The binder covered a face of a PilZ domain-containing protein from Sphingomonas, where strands and their connecting loops present a mixture of hydrophobic and charged side chains. The binder was a nanobody, numbered here sequentially along its chain. All structures and binding effects were computed rather than measured, and may be mistaken.

Target: MSVRFQEPRLATELPAAMILDEGAPIEAALVNFSRHGFRLHVEGRYQAGETFRLEVAGWPRLVGRVIWSDKGRIGCLFDEPPSGKVFTAMCASATGFDRAAF

Starting nanobody: QVQLVESGGGLVQAGGSLRLSCTASGRTFIIFDTAWFRQAPGKERDRVSAIGVRFGLTWYHDSVKGRFTISRDNAKNTVYLQMNSLKPEDTAVYYCAAGDKSSRRTRDKYDYWGQGTQVTVSS

Computed backbone of the complex, before any changes:
């Protein structure tokens, strides 16, 4: 398969927390997201179907569901995807905040 | 090989403050997740607060949220727990713990532990 342009997903490396239970947050890097899903780089083993709270600074409280897990990466869907307006705000927050790569 | 040394414990009146320190020797905290635990007599050891290695994200048990603050000073290779508005129920031995990863199955499993520092809060 050749390299091709993907649908708009905001590529980033944002600090994120996975909160599975009443335990301490598991630090992860949010490396891209769309309105329906997101990808994390995170250590540990996760089963498809597991849910967790996703916390990112400036974002609303969201629930993620693990779809796949592979060697320090997990692909996830939002359990209740944000509305278009909320998603636009999430994108603006991600691109405008803590962007030292300029 | 890491050794953790806690300090800053003691006797304090209710409403008072203490700051606990955990200093690592051998390797720096820059590569470890760090947590504070506490254990009162006759009770199980509970996680009080944690700070992550990668982004410095913090977590607090509900019983201490708003009163305790965890922080890290990489230059001093030290993690702090600032404890304000202390209550008698905060009386416990406080332990510093460090590890390079958390496991979902062993959330309280850390590779390195200090010997603990006593905090006693009197009425």
């Amino acid at each position: 398969m050749s390299v091709r342009f993907q649908e708009p997903r905001l590529a980033t490396e944002l600090p994120a927390a996975m909160i599975l239970d009443e335990g301490a947050p598991i630090e992860a890097a949010l490396v891209n997201f769309s309105r329906h899903g997101f990808r994390l780089h995170v250590e540990g083993r996760y089963q498809a179907g597991e849910t967790f709270r996703l916390e990112v600074a400036g974002w609303p409280r969201l629930v993620g569901r693990v779809i796949w897990s592979d060697k320090g990466r997990i692909g996830c869907l939002f359990d209740e995807p944000p509305s278009g307006k909320v998603f636009t705000a999430m994108c603006a927050s991600a691109t405008g905040f803590d962007r030292a790569a300029f | 090989q890491v050794q953790l040394v806690e300090s800053g414990g003691g006797l304090v009146q209710a409403g008072g403050s203490l700051r606990l320190s955990c200093t690592a020797s051998g390797r720096t905290f820059i590569i470890f997740d760090t947590a504070w635990f506490r254990q009162a007599p006759g009770k199980e050891r509970d996680r009080v607060s944690a700070i992550g290695v990668r982004f410095g994200l913090t977590w607090y048990h509900d019983s201490v949220k708003g009163r305790f603050t965890i922080s890290r000073d990489n230059a001093k290779n030290t993690v702090y727990l600032q404890m304000n508005s202390l209550k008698p129920e905060d009386t416990a031995v406080y332990y510093c713990a460090a590890g390079d990863k958390s496991s979902r199955r062993t959330r309280d499993k850390y590779d390195y532990w200090g010997q603990g520092t006593q905090v006693t809060v009197s009425s």

Each round mutated the incumbent, the best design up to that point. Mutated positions are always the nanobody's, and the residues they touched are the target's.

Round 1 tried A50S/L57H/W59N/R104H. In CDR2, A50 had no steady contact, L57 lay on P15, A16, A17 and E27, and W59 on P25; in CDR3, R104 touched L20 and salt-bridged E50. The variant was predicted to grip less firmly than the starting design. It had no reliable pose, perhaps because polar side chains replaced much of its hydrophobic contact surface.

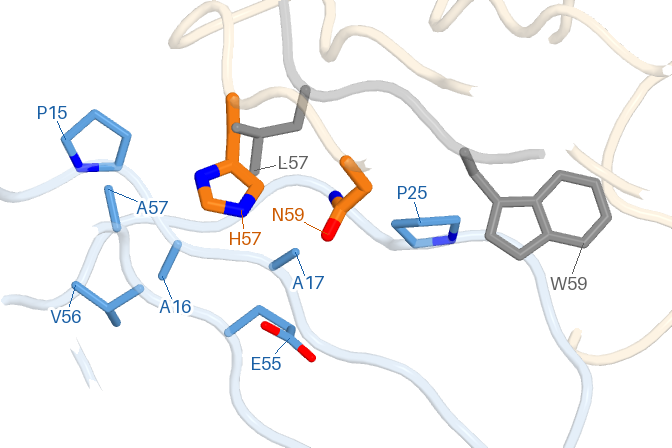
L57H and W59N near target P15, A16, A17 and P25, with old side chains gray, new ones orange and target residues blue. Only one of the repeated predictions is pictured each time, with dashes for its possible hydrogen bonds; the description keeps to bonds found in a majority of the models.

Round 2 made F32Q/D33Q/L57M/R104T. In CDR1, F32 had no regular partner and D33 sat near the like-charged E27; L57 and R104 were as before. Predicted binding was better, and this became the incumbent. Q32 grazed E27 and E43, Q33 hydrogen-bonded to the P25 backbone, M57 kept leucine's contacts, and T104 had no lasting ones. Relieving the repulsion with E27 plausibly helped offset the lost salt bridge, though no mutation was isolated.

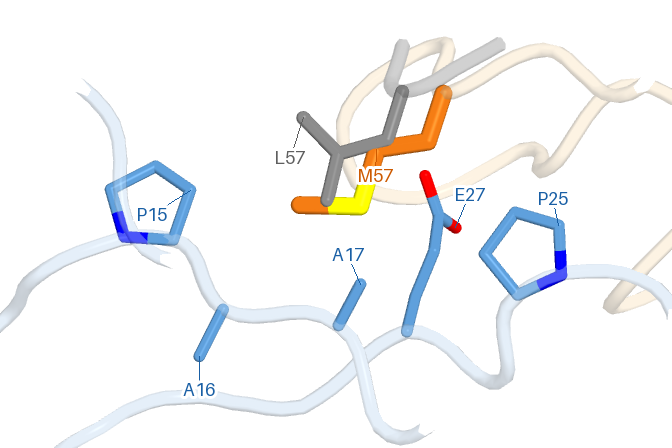
L57M beside target P15, A16, A17 and E27.

Round 3 tested G56Y/M57Y, at two CDR2 residues whose backbone-mediated hydrogen bonds held E27, with M57 also covering P15 to A17. The pair rendered the modelled binder far less sticky. No dependable pose emerged; two rings probably crowded this close-fitting turn.

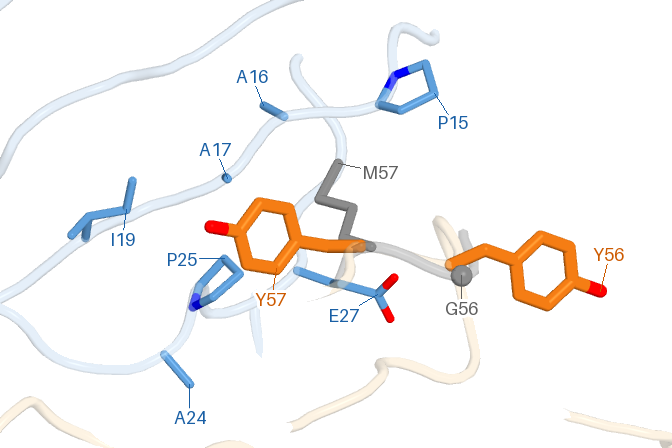
G56Y and M57Y laid onto the earlier pose, near target P15, A17 and E27.

Round 4 introduced T104Y/R105Y in CDR3, where T104 had no stable contact and R105 just brushed R45. By prediction, this variant may well bind as tightly as the incumbent, which stayed. Y104 hydrogen-bonded to the P25 backbone and touched I26, while Y105 leaned on R45 and Y46. The nanobody's R47 lost G23, and the new contacts brought no net gain.

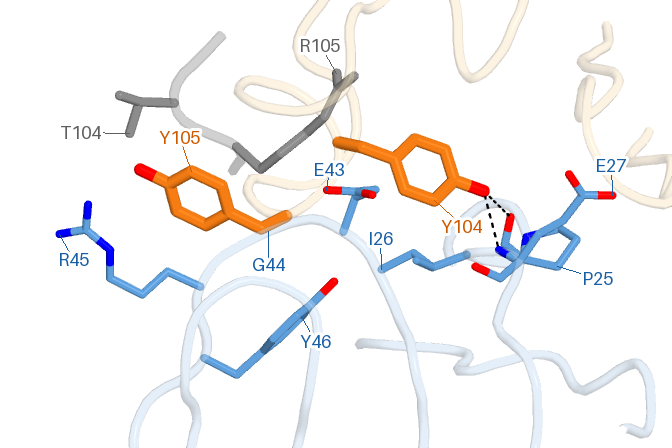
T104Y and R105Y near target P25, I26, R45 and Y46.

Round 5 combined F55P/M57H/D108G. F55, in CDR2, covered P15, E27 and A28 and made a backbone hydrogen bond to E27; M57 covered the neighbouring patch, and D108, in CDR3, had no steady partner. I'd call this a heavy predicted loser. The pose was unresolved, but proline removes both the ring and the backbone NH, a likely liability here.

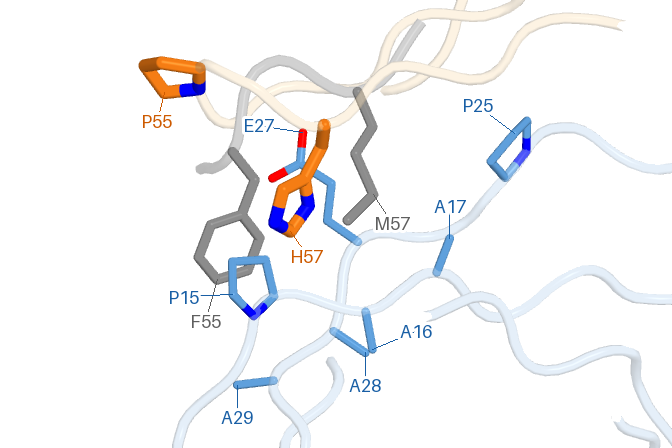
F55P and M57H near target P15, E27 and A28.

Round 6 tried F55L/T58V, changing that same phenylalanine and a CDR2 threonine that skimmed P25. The computed grip was far weaker. No convincing pose was found. Leucine may have covered the patch less well than a flat ring, although T58V could share the blame.

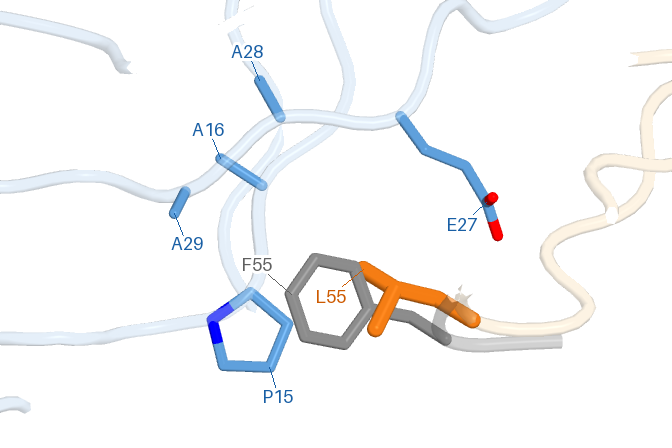
F55L beside target P15, E27 and A28.

Round 7 made T104W/R105H, replacing the unengaged threonine and the arginine that brushed R45. Predicted binding was essentially unaffected, and the incumbent remained. W104 settled against R45 and Y46, while H105 made no persistent contact. Again, aromatic bulk here seemed to be tolerated without reward.

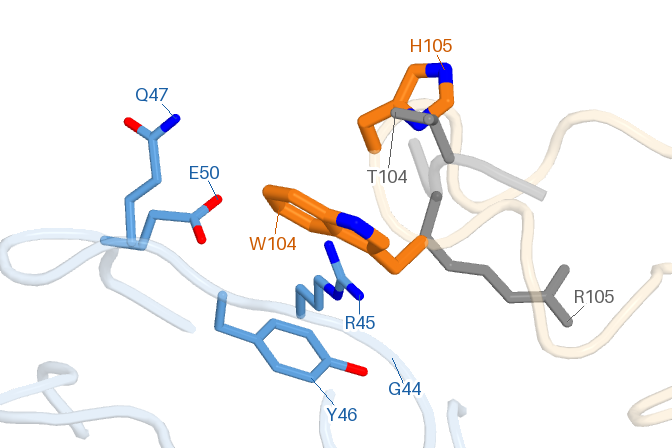
T104W and R105H near target R45 and Y46, with the old binder laid onto the new pose.

Round 8 tested G99L/S102D/R107K, all in CDR3. G99 and S102 lacked steady contacts, and R107 salt-bridged D21. The mutations made the modelled binder stickier and were carried forward. L99 grazed I26, D102 sat near the like-charged E43, and K107 only brushed D21 and G23. Elsewhere, the nanobody's W59 traded A24 for A17, its Y110 gained A24, and its R47 left G23 and A24. These contacts do not readily explain the gain; the loop may have settled differently.

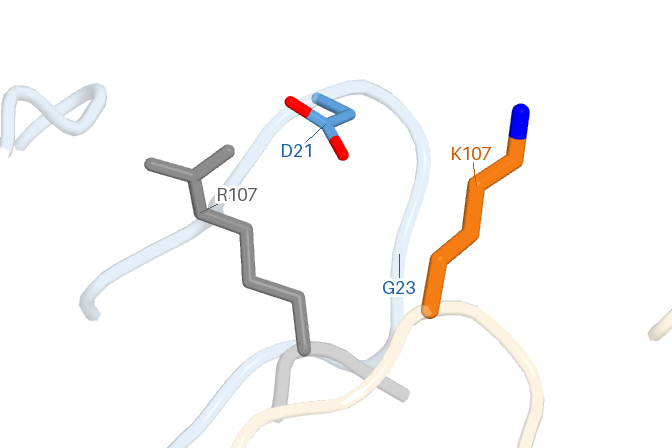
R107K near target D21 and G23, with the old binder laid onto the new pose.

Round 9 introduced Q33M/T106S. Q33 had been hydrogen-bonding to the P25 backbone, while T106, in CDR3, had no regular contact. The prediction was that this variant may well bind more tightly, and it became the incumbent. M33 lay against I26 and E27, and S106 stayed unengaged. The nanobody's R47 gained A24 and P25 and its W59 gained E27, while its R54 lost a hydrogen bond to the H41 backbone and its Y110 left A24. Methionine's nonpolar fit is the likelier cause, though it was not tested alone.

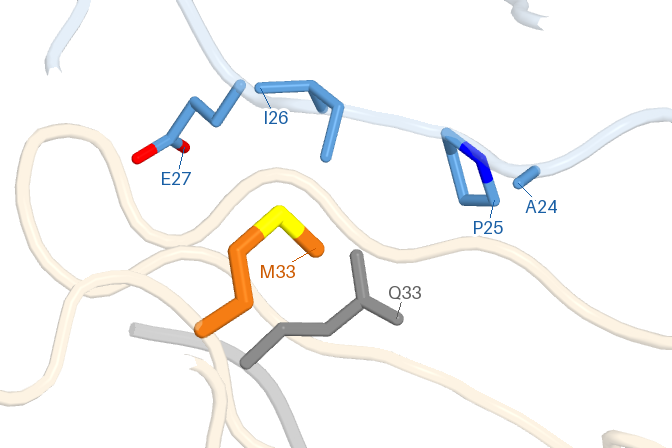
Q33M beside target P25, I26 and E27.

Round 10 combined R54G/G56R/R105Y. In CDR2, R54 salt-bridged E13 and, like G56, made a backbone hydrogen bond to E27; R105 by now lay on L20 and Y46 and salt-bridged E50. On the predictions, I'd call it a severe loser. No trustworthy pose remained, plausibly because both salt bridges were removed and the turn lost its glycine at 56.

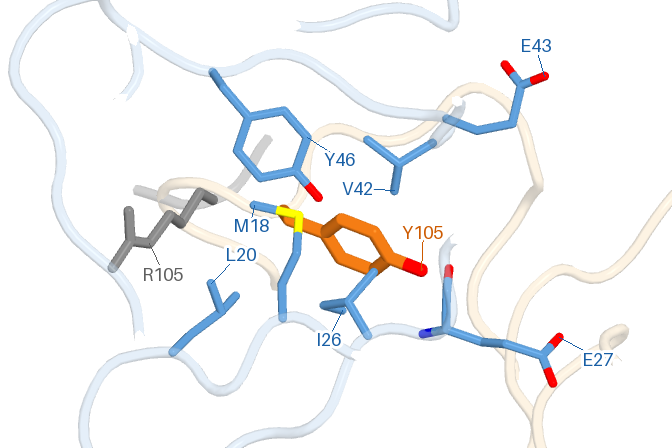
R105Y laid onto the earlier pose, near target L20, I26 and Y46.

Round 11 tried M33Q/V53L. M33 rested on I26 and E27, and V53, in CDR2, made a backbone hydrogen bond to E27. The resulting binder was expected to grip less firmly. L53 kept that bond and Q33 regained the P25 backbone, but the nanobody's R47 lost P25 and its W59 lost E27. This partly reversed round 9, supporting methionine at 33 without clearing V53L.

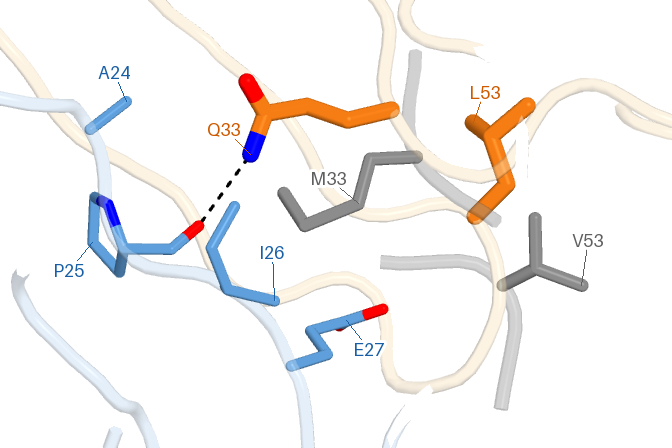
M33Q and V53L near target P25, I26 and E27.

Round 12 made G52T/R105Y. G52, in CDR2, lightly touched E27, and R105 held L20, Y46 and E50. Computed binding was much worse, with no settled pose. R105Y had been tolerated in round 4, so I suspect crowding at 52, although arginine 105 had since acquired a salt bridge to lose.

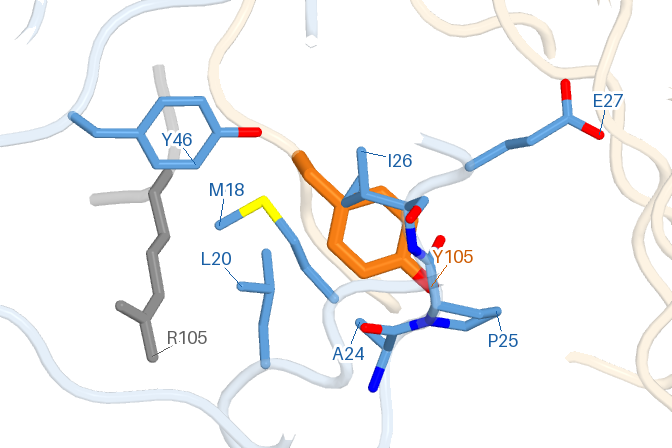
R105Y laid onto the earlier pose, near target L20, P25 and Y46.

Round 13 tested M33Q/M57F, replacing the methionines on I26 and E27 and on P15, A16 and E27, respectively. This rendered the binder far less sticky in the model. Q33 returned to the P25 backbone, and F57 kept methionine's contacts and added A17. The nanobody's R54 and F55 gained contacts, but its R47 lost P25 and its W59 lost A17 and E27. The ring may have displaced the tryptophan, compounding the change at 33.

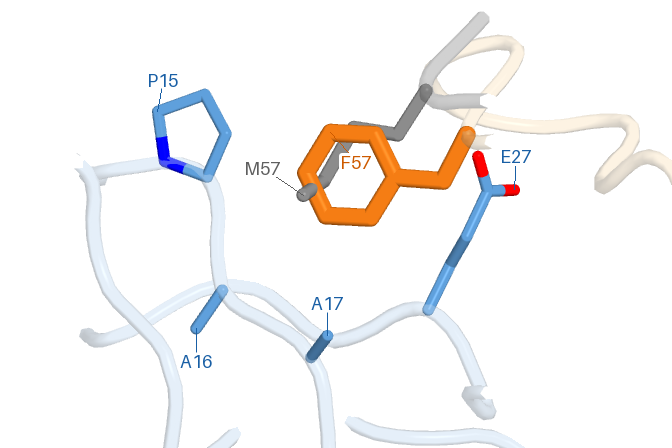
M57F beside target P15, A16, A17 and E27.

Round 14 introduced Q32H/M33F. Q32 skimmed I26, E27, V42 and E43, while M33 lay on I26 and E27. This variant may well bind far less tightly, according to the prediction. Its pose was uncertain; rigid rings perhaps fitted poorly where flexible chains had sat.

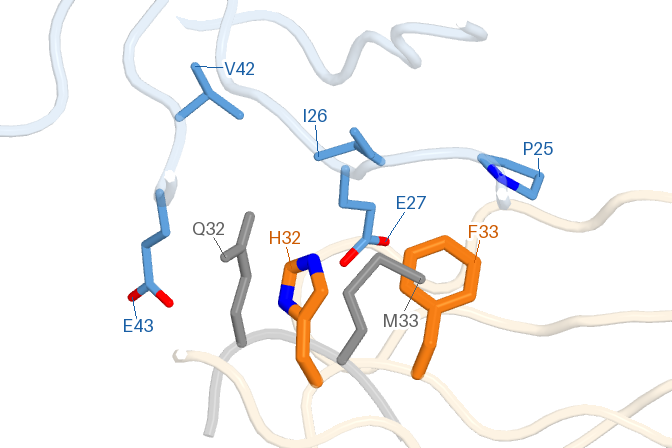
Q32H and M33F near target I26, E27, V42 and E43.

Round 15 combined G52I/R54I/R105Y, replacing the glycine beside E27 and the arginines paired with E13 and E50. I'd call it a substantial predicted loser. Without a credible pose, I could not separate crowding at 52 from the loss of charge pairing.

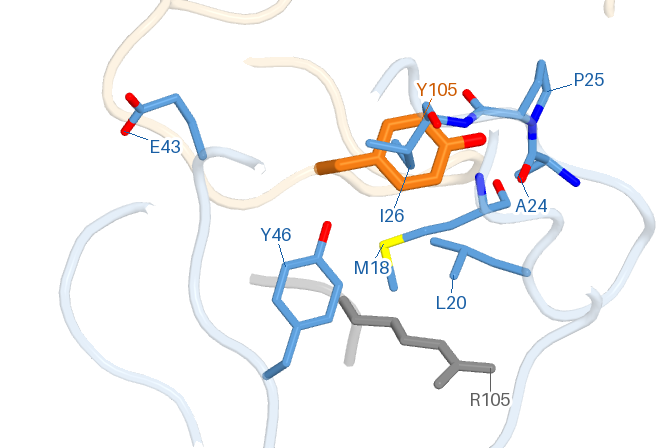
R105Y laid onto the earlier pose, near target L20, E43 and Y46.

Round 16 tried F55I/L99M/T104K/D108V. F55 covered P15, E27 and A29; L99 grazed I26, T104 grazed R45, and D108 grazed L20, D21 and A24. The modelled grip was far weaker. Yet I55 kept phenylalanine's contacts, M99 closed onto I26, and V108 packed against L20, A24 and I26, while K104 still only brushed R45. The nanobody's M33 lost E27 and its R54 lost the E13 salt bridge, which may have outweighed the added packing.

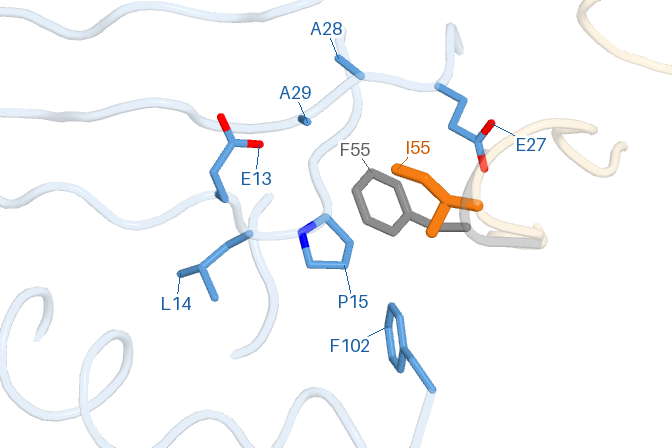
F55I near target E13, P15, E27 and A29.

Round 17 made M33Q/F55H/L99P/D108T, altering the firm contacts of M33 with I26 and E27 and of F55 with P15, E27 and A29, plus the glancing ones of L99 and D108. Predicted binding was far worse, and no pose could be trusted. Two hydrophobic contacts turned polar, and proline may have distorted CDR3.

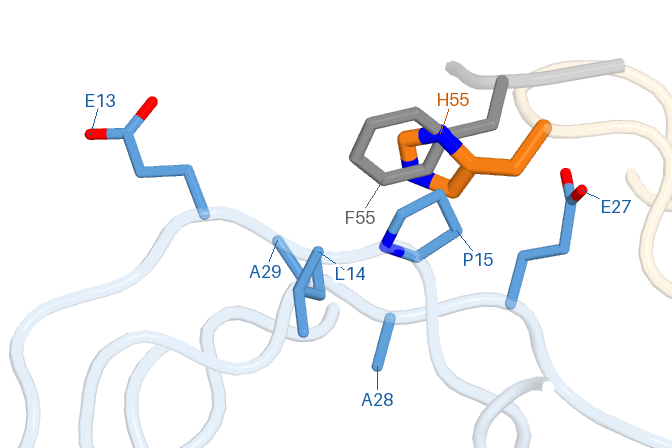
F55H near target P15, E27 and A29.

Round 18 tested R54G/R105I, at the arginines salt-bridged to E13 and E50. The pair left the computed binder much less sticky, with no well-defined pose. With glycines 52 and 56 intact, this suggested that at least one arginine mattered, although a glycine at 54 could also loosen the turn.

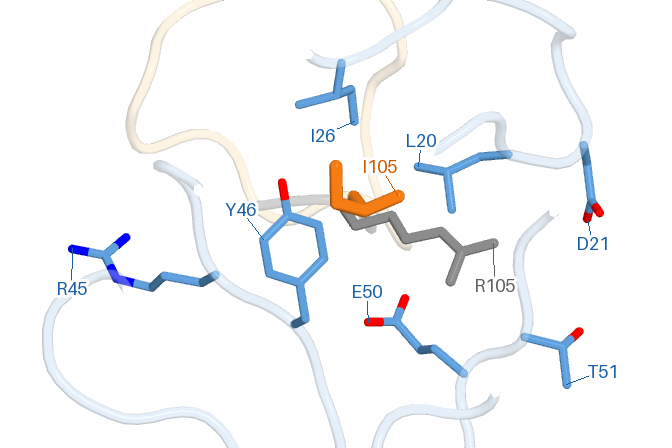
R105I near target L20, Y46 and E50.

Round 19 introduced G52I/G56L/R105N, changing both glycines beside E27 and the arginine on L20, Y46 and E50. By prediction, this variant may well bind far less tightly. No reliable pose formed; the added bulk probably obstructed CDR2, and asparagine could not replace the salt bridge.

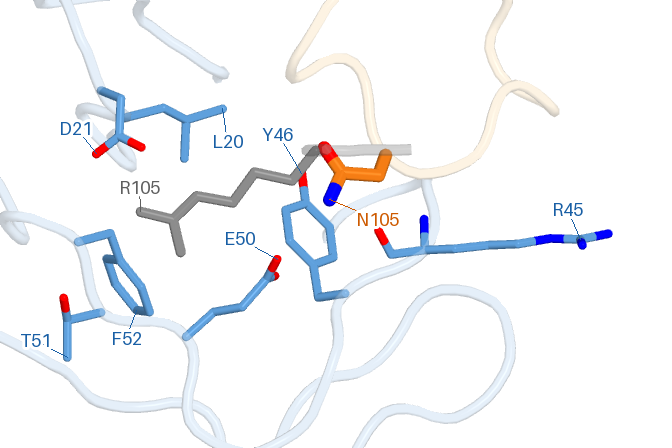
R105N laid onto the earlier pose, near target L20, Y46 and E50.

The best design was the round 9 incumbent, carrying F32Q/D33M/L57M/G99L/S102D/R104T/T106S/R107K. It was predicted to bind far better than the start, with moderate confidence in its interface.

Final nanobody: QVQLVESGGGLVQAGGSLRLSCTASGRTFIIQMTAWFRQAPGKERDRVSAIGVRFGMTWYHDSVKGRFTISRDNAKNTVYLQMNSLKPEDTAVYYCAALDKDSTRSKDKYDYWGQGTQVTVSS

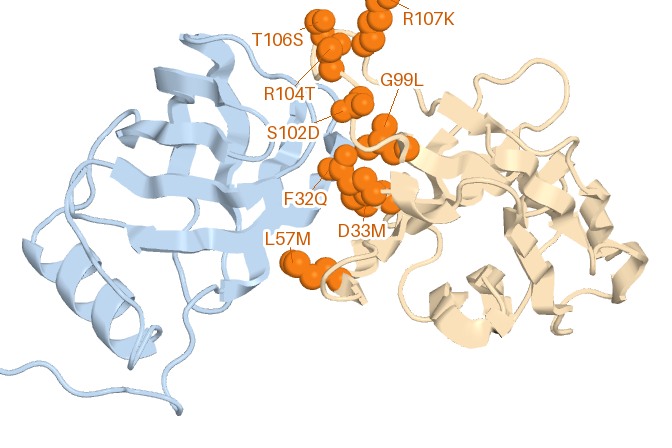
The final complex, with the target pale blue, the binder pale orange and side chains differing from the start as orange spheres.

The predictions favored a compact CDR2 whose residues 53 to 57 held the target's E27 through backbone hydrogen bonds. Glycines at nanobody positions 52 and 56 appeared to leave the necessary room, while F55, M57 and W59 supplied hydrophobic cover for target P15 to A17, P25 and A29. At nanobody position 33, flexible, nonpolar methionine suited target I26 and E27, and framework R47 rested on target A24 and P25. Basic side chains matched the acidic rim: the nanobody's R54 paired with E13, its R105 with E50, and its K101 lay on E43 while bonding backbone to backbone with G44.

The predictions argued against an acid at nanobody position 33, bulk at 52 or 56, rings at 57, replacing F55, or removing both rim arginines, while aromatics at 104 bought nothing. Every round changed several residues together, so these preferences remain inferences from combinations.